Biochemist: The site on this core-binding (CB) domain-containing protein from Burkholderiales mixes greasy side chains with charges and histidines. How does a minibinder cover the grease without stranding polar groups?

The target is MSLEIQINNSTYVNTNIRRRISLHGIEFDEEFLTNLVVKHLKEQSQVARPTMQTAYEIYMAENHSSHRRKFQSNANLYFNYFVQLFDDLPLDELRHHHITKYRDHQLARGLSPVSVRKHNNVLNAMINMAFKHLDLR

The starting binder is SSEPQSLSKSTLRMMKLTARVYPGKPGLDPELVKKATAALDELLEKSTSDDPDEEIAFTEEQQEILREFIKSLIPLDQ

Structure prediction before any mutation:
């Protein structure tokens, strides 16, 4: 099954037709769950400091239907490696050196530079998406 | 009308993620969240591919648990 985009005017880039899901008389679409998770995490960030876990959850919600090979397992693995090094770091304590220390640690373990670049790209995507959604710097 | 006997893996993963971010939301029954999480874990363990569109079949009991879970989420969308 695939998303169908209907194009009908100058704003058509924002028009989507989402698959409807029915569970015994309850109907919803895939965006319902994503929007609810992101809304909850935004509300939670107003009463507690958002963390790297928060960023991971936003990233997974926004990319839940990604067809990239091993997307979910890779994102989970790289997030878990980050937490092993820095714990569940609050996003306001995140600095560039956390990413470079992550890179240096993984290179010292014997991972190739290409593999480590892939790790950093995914971690940076998590962080950037969270900053955008939560209006952080 | 026909009712689905399966859901896509991506939908099941989103339901599990939604259940994980509870209990910070008032209005969700913690026992329902626990039952839904257990059902979702069982279903996702049945996965045989990395295709997000993989359809994973569920039992009538699992369907009712997932239905009640989704139903409990609708008021929170307000």
């Amino acid at each position: 099954m695939s998303l169908e985009i209907q194009i009908n005017n100058s704003t058509y880039v924002n028009t989507n037709i989402r698959r409807r899901i029915s569970l015994h008389g309850i109907e919803f679409d895939e965006e319902f769950l994503t929007n609810l998770v992101v809304k909850h995490l935004k509300e939670q960030s107003q009463v507690a400091r958002p963390t790297m876990q928060t960023a991971y959850e936003i990233y997974m919600a926004e990319n839940h239907s990604s067809h990239r090979r091993k997307f979910q397992s890779n994102a989970n693995l790289y997030f878990n490696y980050f937490v092993q090094l820095f714990d569940d770091l609050p996003l306001d304590e995140l600095r560039h050196h956390h990413i470079t220390k992550y890179r240096d640690h993984q290179l010292a373990r014997g991972l190739s530079p290409v593999s480590v670049r892939k790790h950093n790209n995914v971690l940076n995507a998590m962080i950037n998406m969270a900053f955008k959604h939560l209006d952080l710097r | 009308s026909s009712e689905p006997q399966s859901l896509s893996k991506s939908t099941l993963r989103m339901m599990k993620l939604t259940a994980r971010v509870y209990p910070g939301k008032p209005g969700l029954d913690p026992e329902l969240v626990k039952k839904a999480t257990a059902a979702l874990d069982e279903l996702l363990e049945k996965s045989t591919s990395d295709d997000p569109d993989e359809e994973i079949a569920f039992t009538e009991e699992q369907q009712e648990i997932l239905r009640e879970f989704i139903k409990s989420l609708i008021p929170l969308d307000q």

Structural biologist: We can judge by comparing each mutated binder with the incumbent, the best design so far. Every structure, gain, loss and tie here is a computational estimate rather than a measurement.

Biochemist: Is the binder improved by serine 8 to glycine plus arginine 20 to aspartate?

Structural biologist: It appears not; predicted binding hardly changes, so the incumbent stays. Ser8 only grazed target Arg19. Asp20 gives up the salt bridge to target Glu57, which may be dispensable, or offset by Ser10's new hydrogen bond to target Glu30.

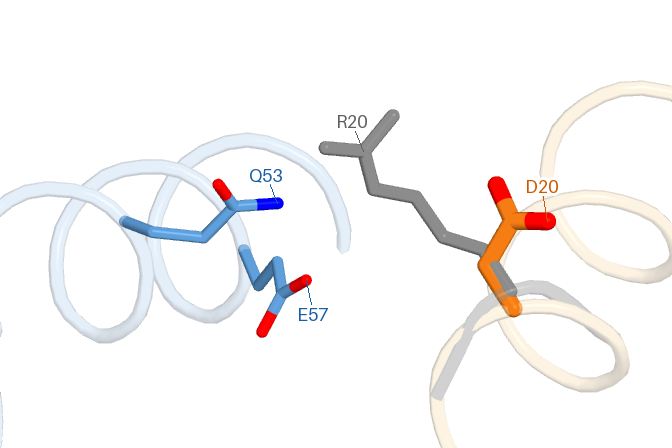
Arginine 20 to aspartate near target Gln53 and Glu57, with the old side chain gray, the new orange and target residues blue. In every panel, a dashed line is a polar contact in that particular model; only those that persist from model to model count as bonds in the text.

Biochemist: Do glutamate 3 to aspartate, leucine 7 to methionine and methionine 14 to phenylalanine leave affinity intact?

Structural biologist: No, predicted affinity plummets, and no reliable complex emerges. Glu3 touched target His24, Leu7 target Leu23, and Met14 nestled among target Leu33, Thr34, Ala61 and His64. A rigid ring may not fit there, but the mutations aren't separated.

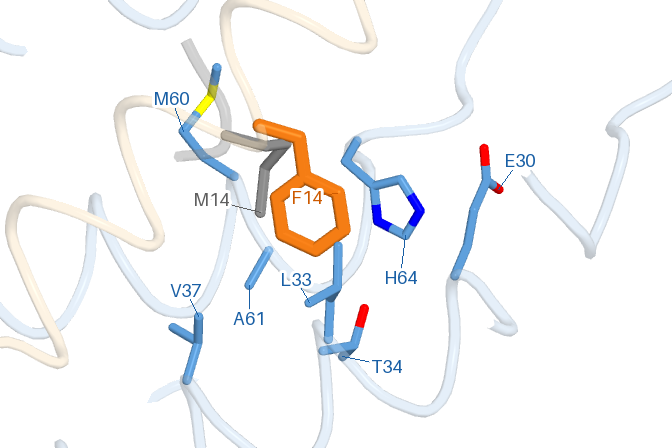
Methionine 14 to phenylalanine among target Leu33, Thr34, Ala61 and His64.

Biochemist: What affinity change is expected for valine 21 to tyrosine with lysine 25 to histidine?

Structural biologist: A decrease. Tyr21 hydrogen-bonds to target Glu57 but loses valine's backbone bond to target His40, and His25 drops the salt bridge to target Glu43. Leu17 also leaves target Glu57 and Met60, perhaps crowded by the ring.

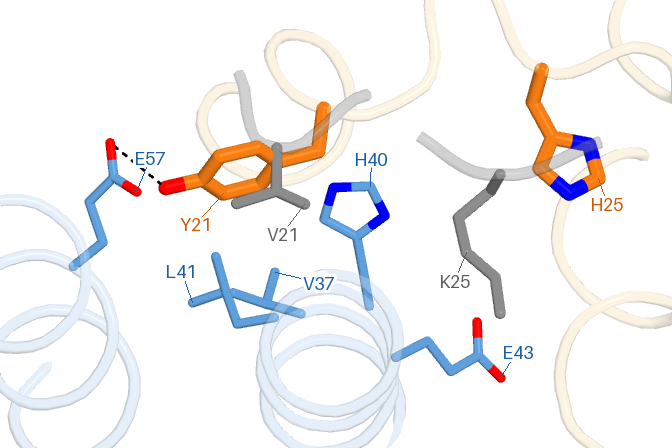
Valine 21 to tyrosine and lysine 25 to histidine, with target His40, Glu43 and Glu57.

Biochemist: Quick check on aspartate 53 to glutamate with arginine 67 to glutamate: gain, loss or wash?

Structural biologist: A predicted loss. Glu53 touches target His67 without aspartate's hydrogen bond. Glu67 loses arginine's contact with target Ile26 and its bond to the target's His24 backbone, to which a carboxylate cannot donate hydrogen.

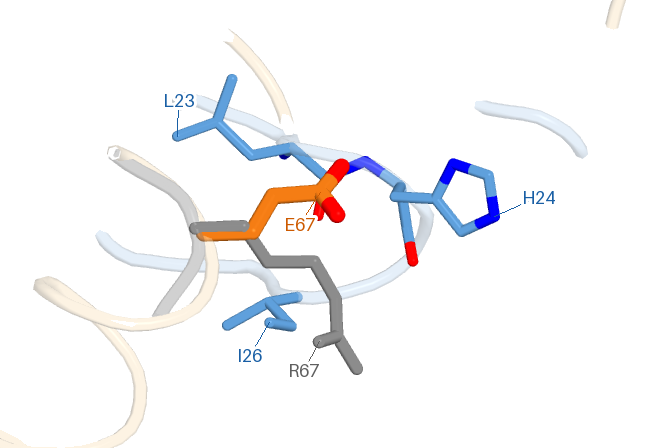
Arginine 67 to glutamate beside target Leu23, His24 and Ile26.

Biochemist: Do proline 4 to arginine, serine 10 to alanine and leucine 76 to glutamine improve things?

Structural biologist: Apparently not; predicted binding is similar, though the binder shifts. Ala10 still rests against target His64 and Ser65. Position 4 leaves target Ser22, and position 76 loses its backbone bond to target Lys39, suggesting neither contact is essential. The incumbent stands.

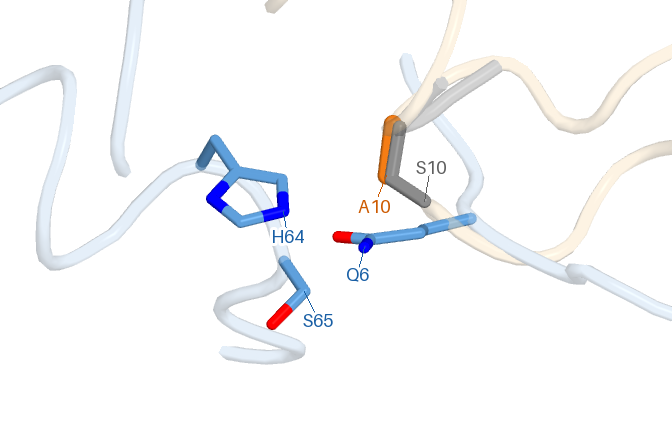
Serine 10 to alanine near target His64 and Ser65, with the old binder laid onto the new pose.

Biochemist: Does affinity survive isoleucine 70 to lysine with leucine 73 to aspartate?

Structural biologist: No, it falls steeply in the prediction, with no trustworthy pose. Ile70 covered target Phe28, and Leu73 target Phe32 and Leu36. Burying charges against that greasy surface probably costs too much lost hydration.

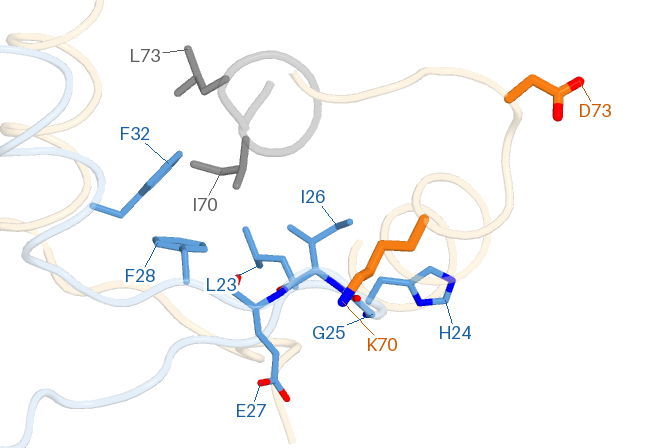
Isoleucine 70 to lysine and leucine 73 to aspartate near target Phe28 and Phe32, with the variant laid onto the earlier pose.

Biochemist: What should we expect from glutamate 3 to lysine with lysine 71 to phenylalanine?

Structural biologist: A large predicted decrease. Phe71 keeps target Ile26 and adds target Ile5, but Lys3 leaves target His24, and the binder's contacts with target Lys39 and Glu43 vanish. Extra hydrophobic contact is no guarantee.

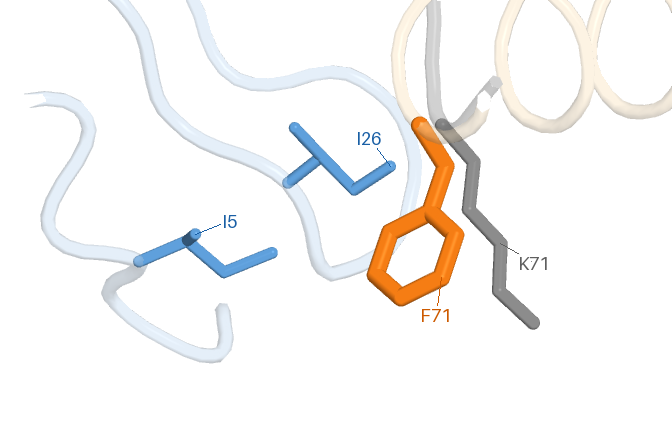
Lysine 71 to phenylalanine beside target Ile5 and Ile26.

Biochemist: Threonine 11 to alanine with leucine 76 to tryptophan: gain, loss or wash?

Structural biologist: A computed loss. Thr11 sat against target Ile21 and Phe28, a space alanine probably underfills. Trp76 loses the backbone bond to target Lys39, but so did glutamine without evident harm.

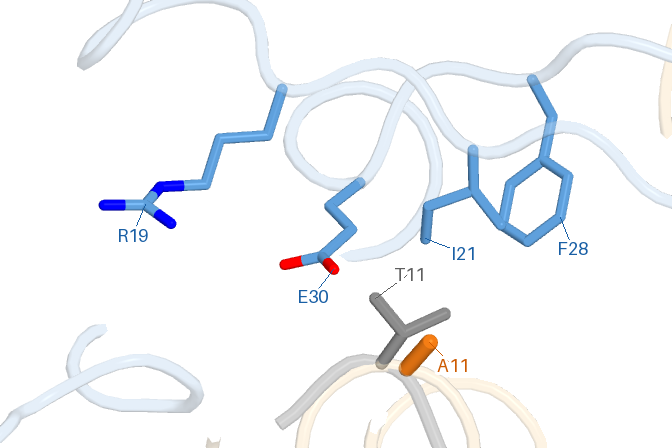
Threonine 11 to alanine near target Ile21, Phe28 and Glu30.

Biochemist: Is the binder improved by lysine 25 to alanine with glutamine 63 to lysine?

Structural biologist: It appears so; predicted binding improves, making this the incumbent. Gln63 only brushed target Leu23 and His24, whereas the longer lysine lies against both and hydrogen-bonds to the histidine. Ser10 and Thr11 gain bonds to target Glu30. Ala25 forfeits the bridge to target Glu43, which seems expendable.

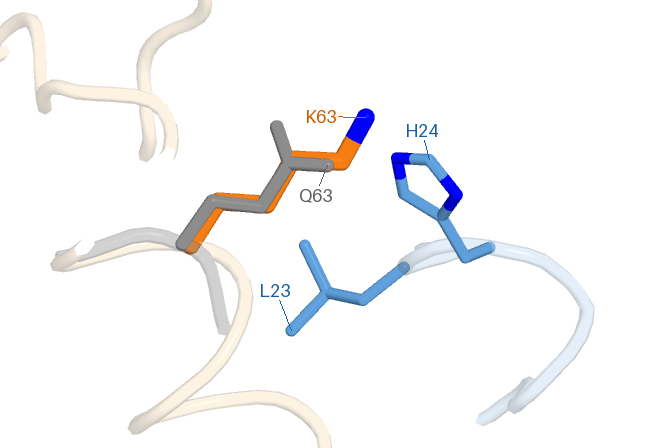
Glutamine 63 to lysine beside target Leu23 and His24.

Biochemist: Do leucine 7 to methionine and threonine 18 to phenylalanine preserve affinity?

Structural biologist: No, predicted affinity collapses, leaving no dependable pose. Thr18 sat against target Val37, where a ring may be too bulky. Leu7 only skimmed target Ile21, but Met7 also featured in an earlier collapse, so it remains a suspect.

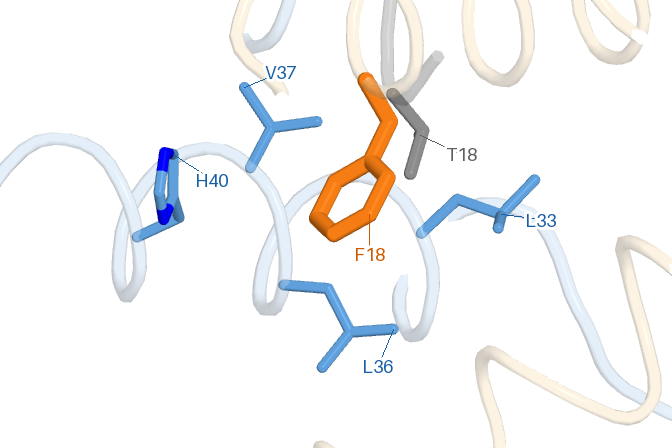
Threonine 18 to phenylalanine near target Leu33, Leu36 and Val37.

Biochemist: What change is expected for methionine 15 to glutamine with tyrosine 22 to isoleucine?

Structural biologist: A large decrease, without a credible modelled complex. Met15 covered target Phe28, while Tyr22 lay against target Leu36 and His40, bonding to the leucine's backbone. A polar amide may suit Phe28 poorly, or isoleucine's branching may strain the helix.

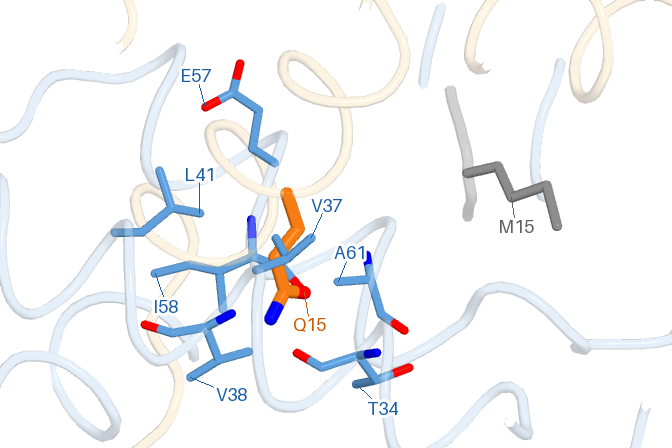
Methionine 15 to glutamine, with target Thr34, Val37 and Ala61 drawn and the variant laid onto the earlier pose.

Biochemist: Leucine 73 to isoleucine with aspartate 77 to asparagine: gain, loss or wash?

Structural biologist: A heavy predicted loss. Ile73 keeps target Leu36 but loses target Phe32, which residue 77 still touches. Thr18 and Arg67 also shed contacts. Shape, beyond greasiness, may matter at 73.

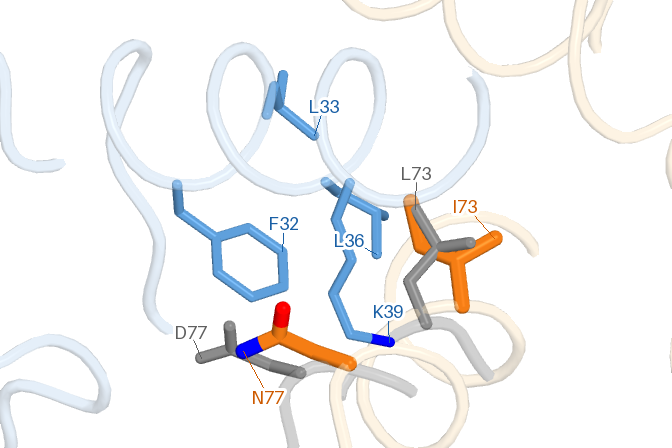
Leucine 73 to isoleucine and aspartate 77 to asparagine near target Phe32 and Leu36.

Biochemist: Does arginine 13 to alanine with aspartate 77 to tyrosine help?

Structural biologist: It appears not; predicted binding worsens sharply. Ala13 cannot reach arginine's hydrogen-bond partner, target Gln72. Tyr77 spreads from target Phe32 onto Asn35 and Leu36, but Gln78 and Asp53 lose their bonds to the target, so the ring may disturb the seating.

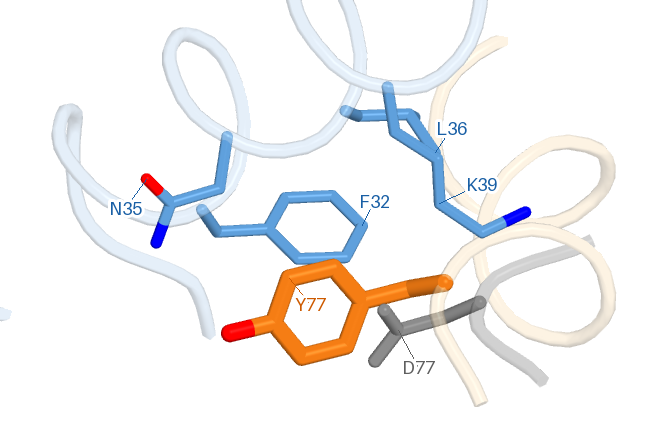
Aspartate 77 to tyrosine near target Phe32, Asn35 and Leu36.

Biochemist: Is affinity intact after leucine 66 to methionine and lysine 71 to glutamine?

Structural biologist: No, predicted affinity drops. Residue 66 still grazes target Leu23, and 71 still meets target Ile26, so local contacts don't explain it. Farther away, Arg13 loses its bond to target Gln72.

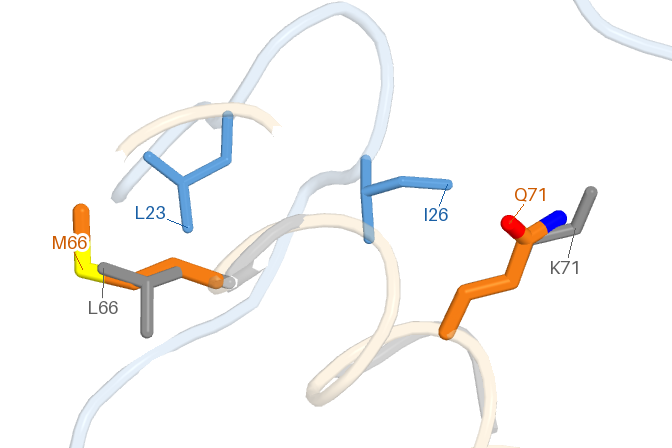
Lysine 71 to glutamine and leucine 66 to methionine near target Leu23 and Ile26.

Biochemist: What is expected of arginine 20 to glutamate with leucine 76 to valine?

Structural biologist: A large decrease in predicted affinity. The bridge to target Glu57 and the backbone bond to target Lys39 both go, though each was lost harmlessly before. Glutamate might approach Glu57's like charge more closely than aspartate did, or valine might unsettle the helix end.

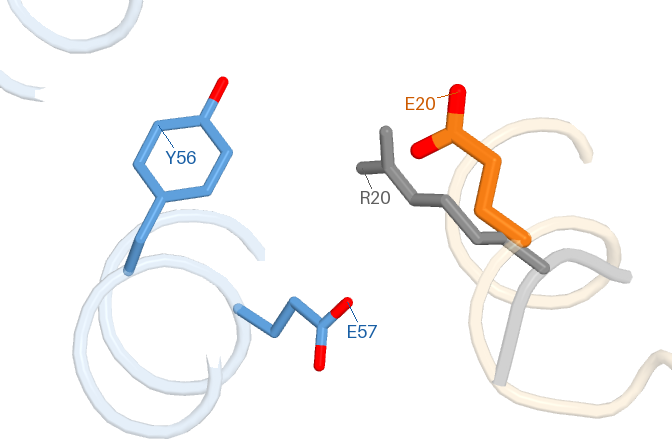
Arginine 20 to glutamate near target Tyr56 and Glu57.

Biochemist: Tyrosine 22 to leucine, isoleucine 74 to lysine and aspartate 77 to alanine: gain, loss or wash?

Structural biologist: A predicted gain, and the new incumbent. Leu22 trades tyrosine's hydrogen bond for added packing against target Val37, and suits helices better than isoleucine. Ile74 hardly engaged; Lys74 lies against target Phe32 and bonds to the target's Glu27 backbone. Ala77 keeps the Phe32 contact without a charge. Any of them could contribute.

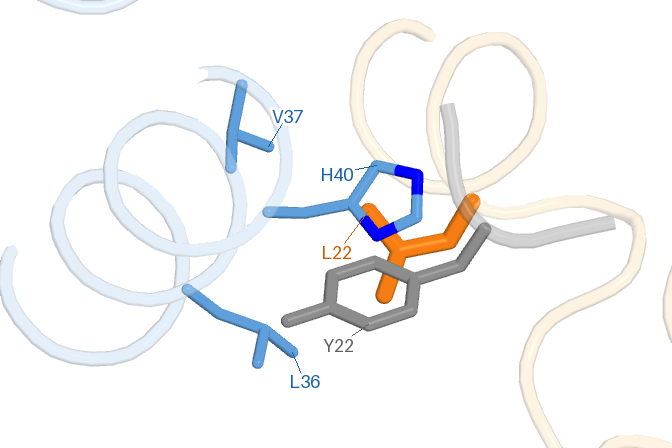
Tyrosine 22 to leucine beside target Leu36, Val37 and His40.

Biochemist: Is the binder improved by arginine 20 to lysine with aspartate 51 to asparagine?

Structural biologist: It appears not; predicted binding holds level, and the incumbent remains. Here arginine and lysine alike only skim target Glu57, and Asp51 had merely brushed target His67, so there was probably little to lose.

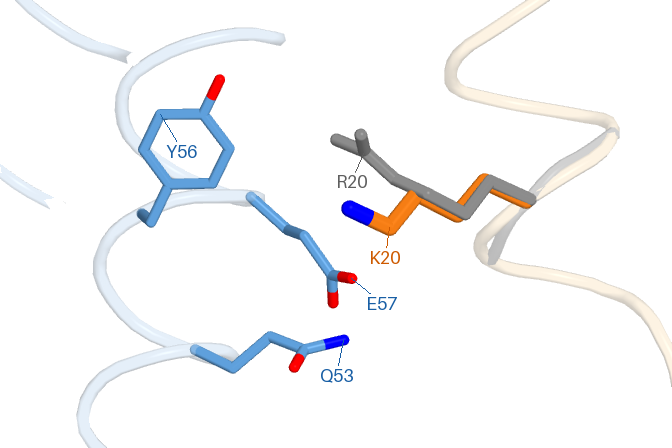
Arginine 20 to lysine near target Gln53, Tyr56 and Glu57.

Biochemist: Do proline 4 to alanine and leucine 17 to glutamine leave affinity intact?

Structural biologist: Predicted affinity actually increases, so this becomes the incumbent. Alanine has the backbone NH that proline lacks, and pairs with the target's Ser22 backbone; Ser1 and Glu3 gain hydrogen bonds too. Gln17 gives up leucine's contact with target Met60 but keeps target Ala61 and bonds to target Glu57's side chain and backbone. Either mutation could explain it.

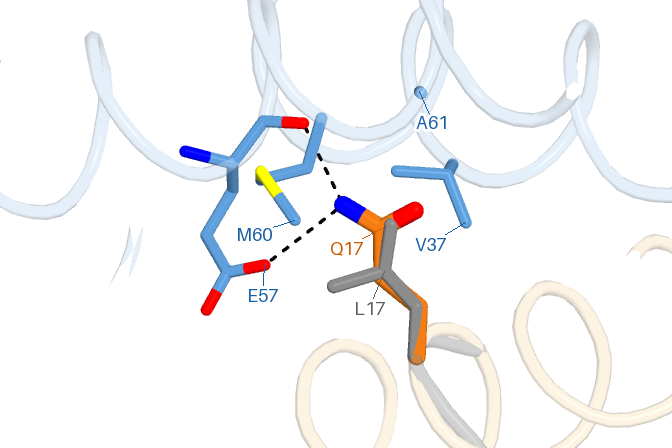
Leucine 17 to glutamine near target Glu57, Met60 and Ala61.

Biochemist: What change is expected for glutamate 3 to lysine with threonine 11 to asparagine?

Structural biologist: A large predicted decrease. Lys3 abandons target Ser22, Leu23 and His24. Asn11 keeps target Phe28 but loses target Ile21 and the bonds to target Glu30. Ser1, Ala4 and Ser6 lose their bonds too, as though the N-terminus peels away.

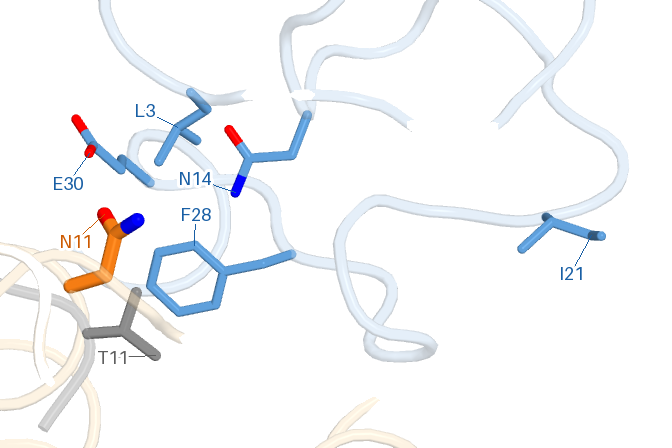
Threonine 11 to asparagine near target Ile21, Phe28 and Glu30.

Biochemist: Which design comes out best?

Structural biologist: The one that adds Ala4 and Gln17 to the inherited Leu22, Ala25, Lys63, Lys74 and Ala77. It is predicted to bind far better than the start, with a confidently modelled interface.

Its sequence is SSEAQSLSKSTLRMMKQTARVLPGAPGLDPELVKKATAALDELLEKSTSDDPDEEIAFTEEQKEILREFIKSLKPLAQ

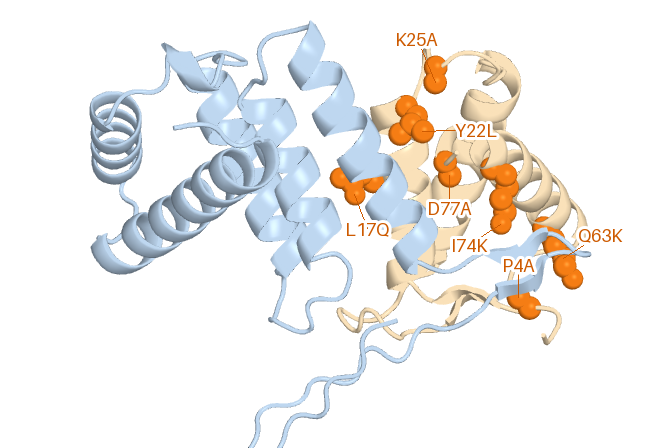
The final complex, target pale blue and binder pale orange, with side chains that differ from the start as orange spheres.

Biochemist: So what does this target want?

Structural biologist: The predictions favor fitted hydrophobic side chains: Met14 against target Leu33, Met15 and Ile70 against target Phe28, Val21 and Leu22 against target Val37, and Leu73 against target Phe32 and Leu36. Around them they favor hydrogen bonding: Glu3 and the Ala4 backbone to target Ser22, Thr11 to target Glu30, Gln17 to target Glu57, and long, basic side chains at 63, 67 and 74 along the target's His24 to Glu27 stretch.

The salt bridges from 20 and 25 look optional. The predictions discourage charges at 70 and 73, replacing Glu3 or Thr11, and aromatic rings at 14, 18, 21, 71, 76 or 77. Since mutations always came in groups, each preference remains an inference.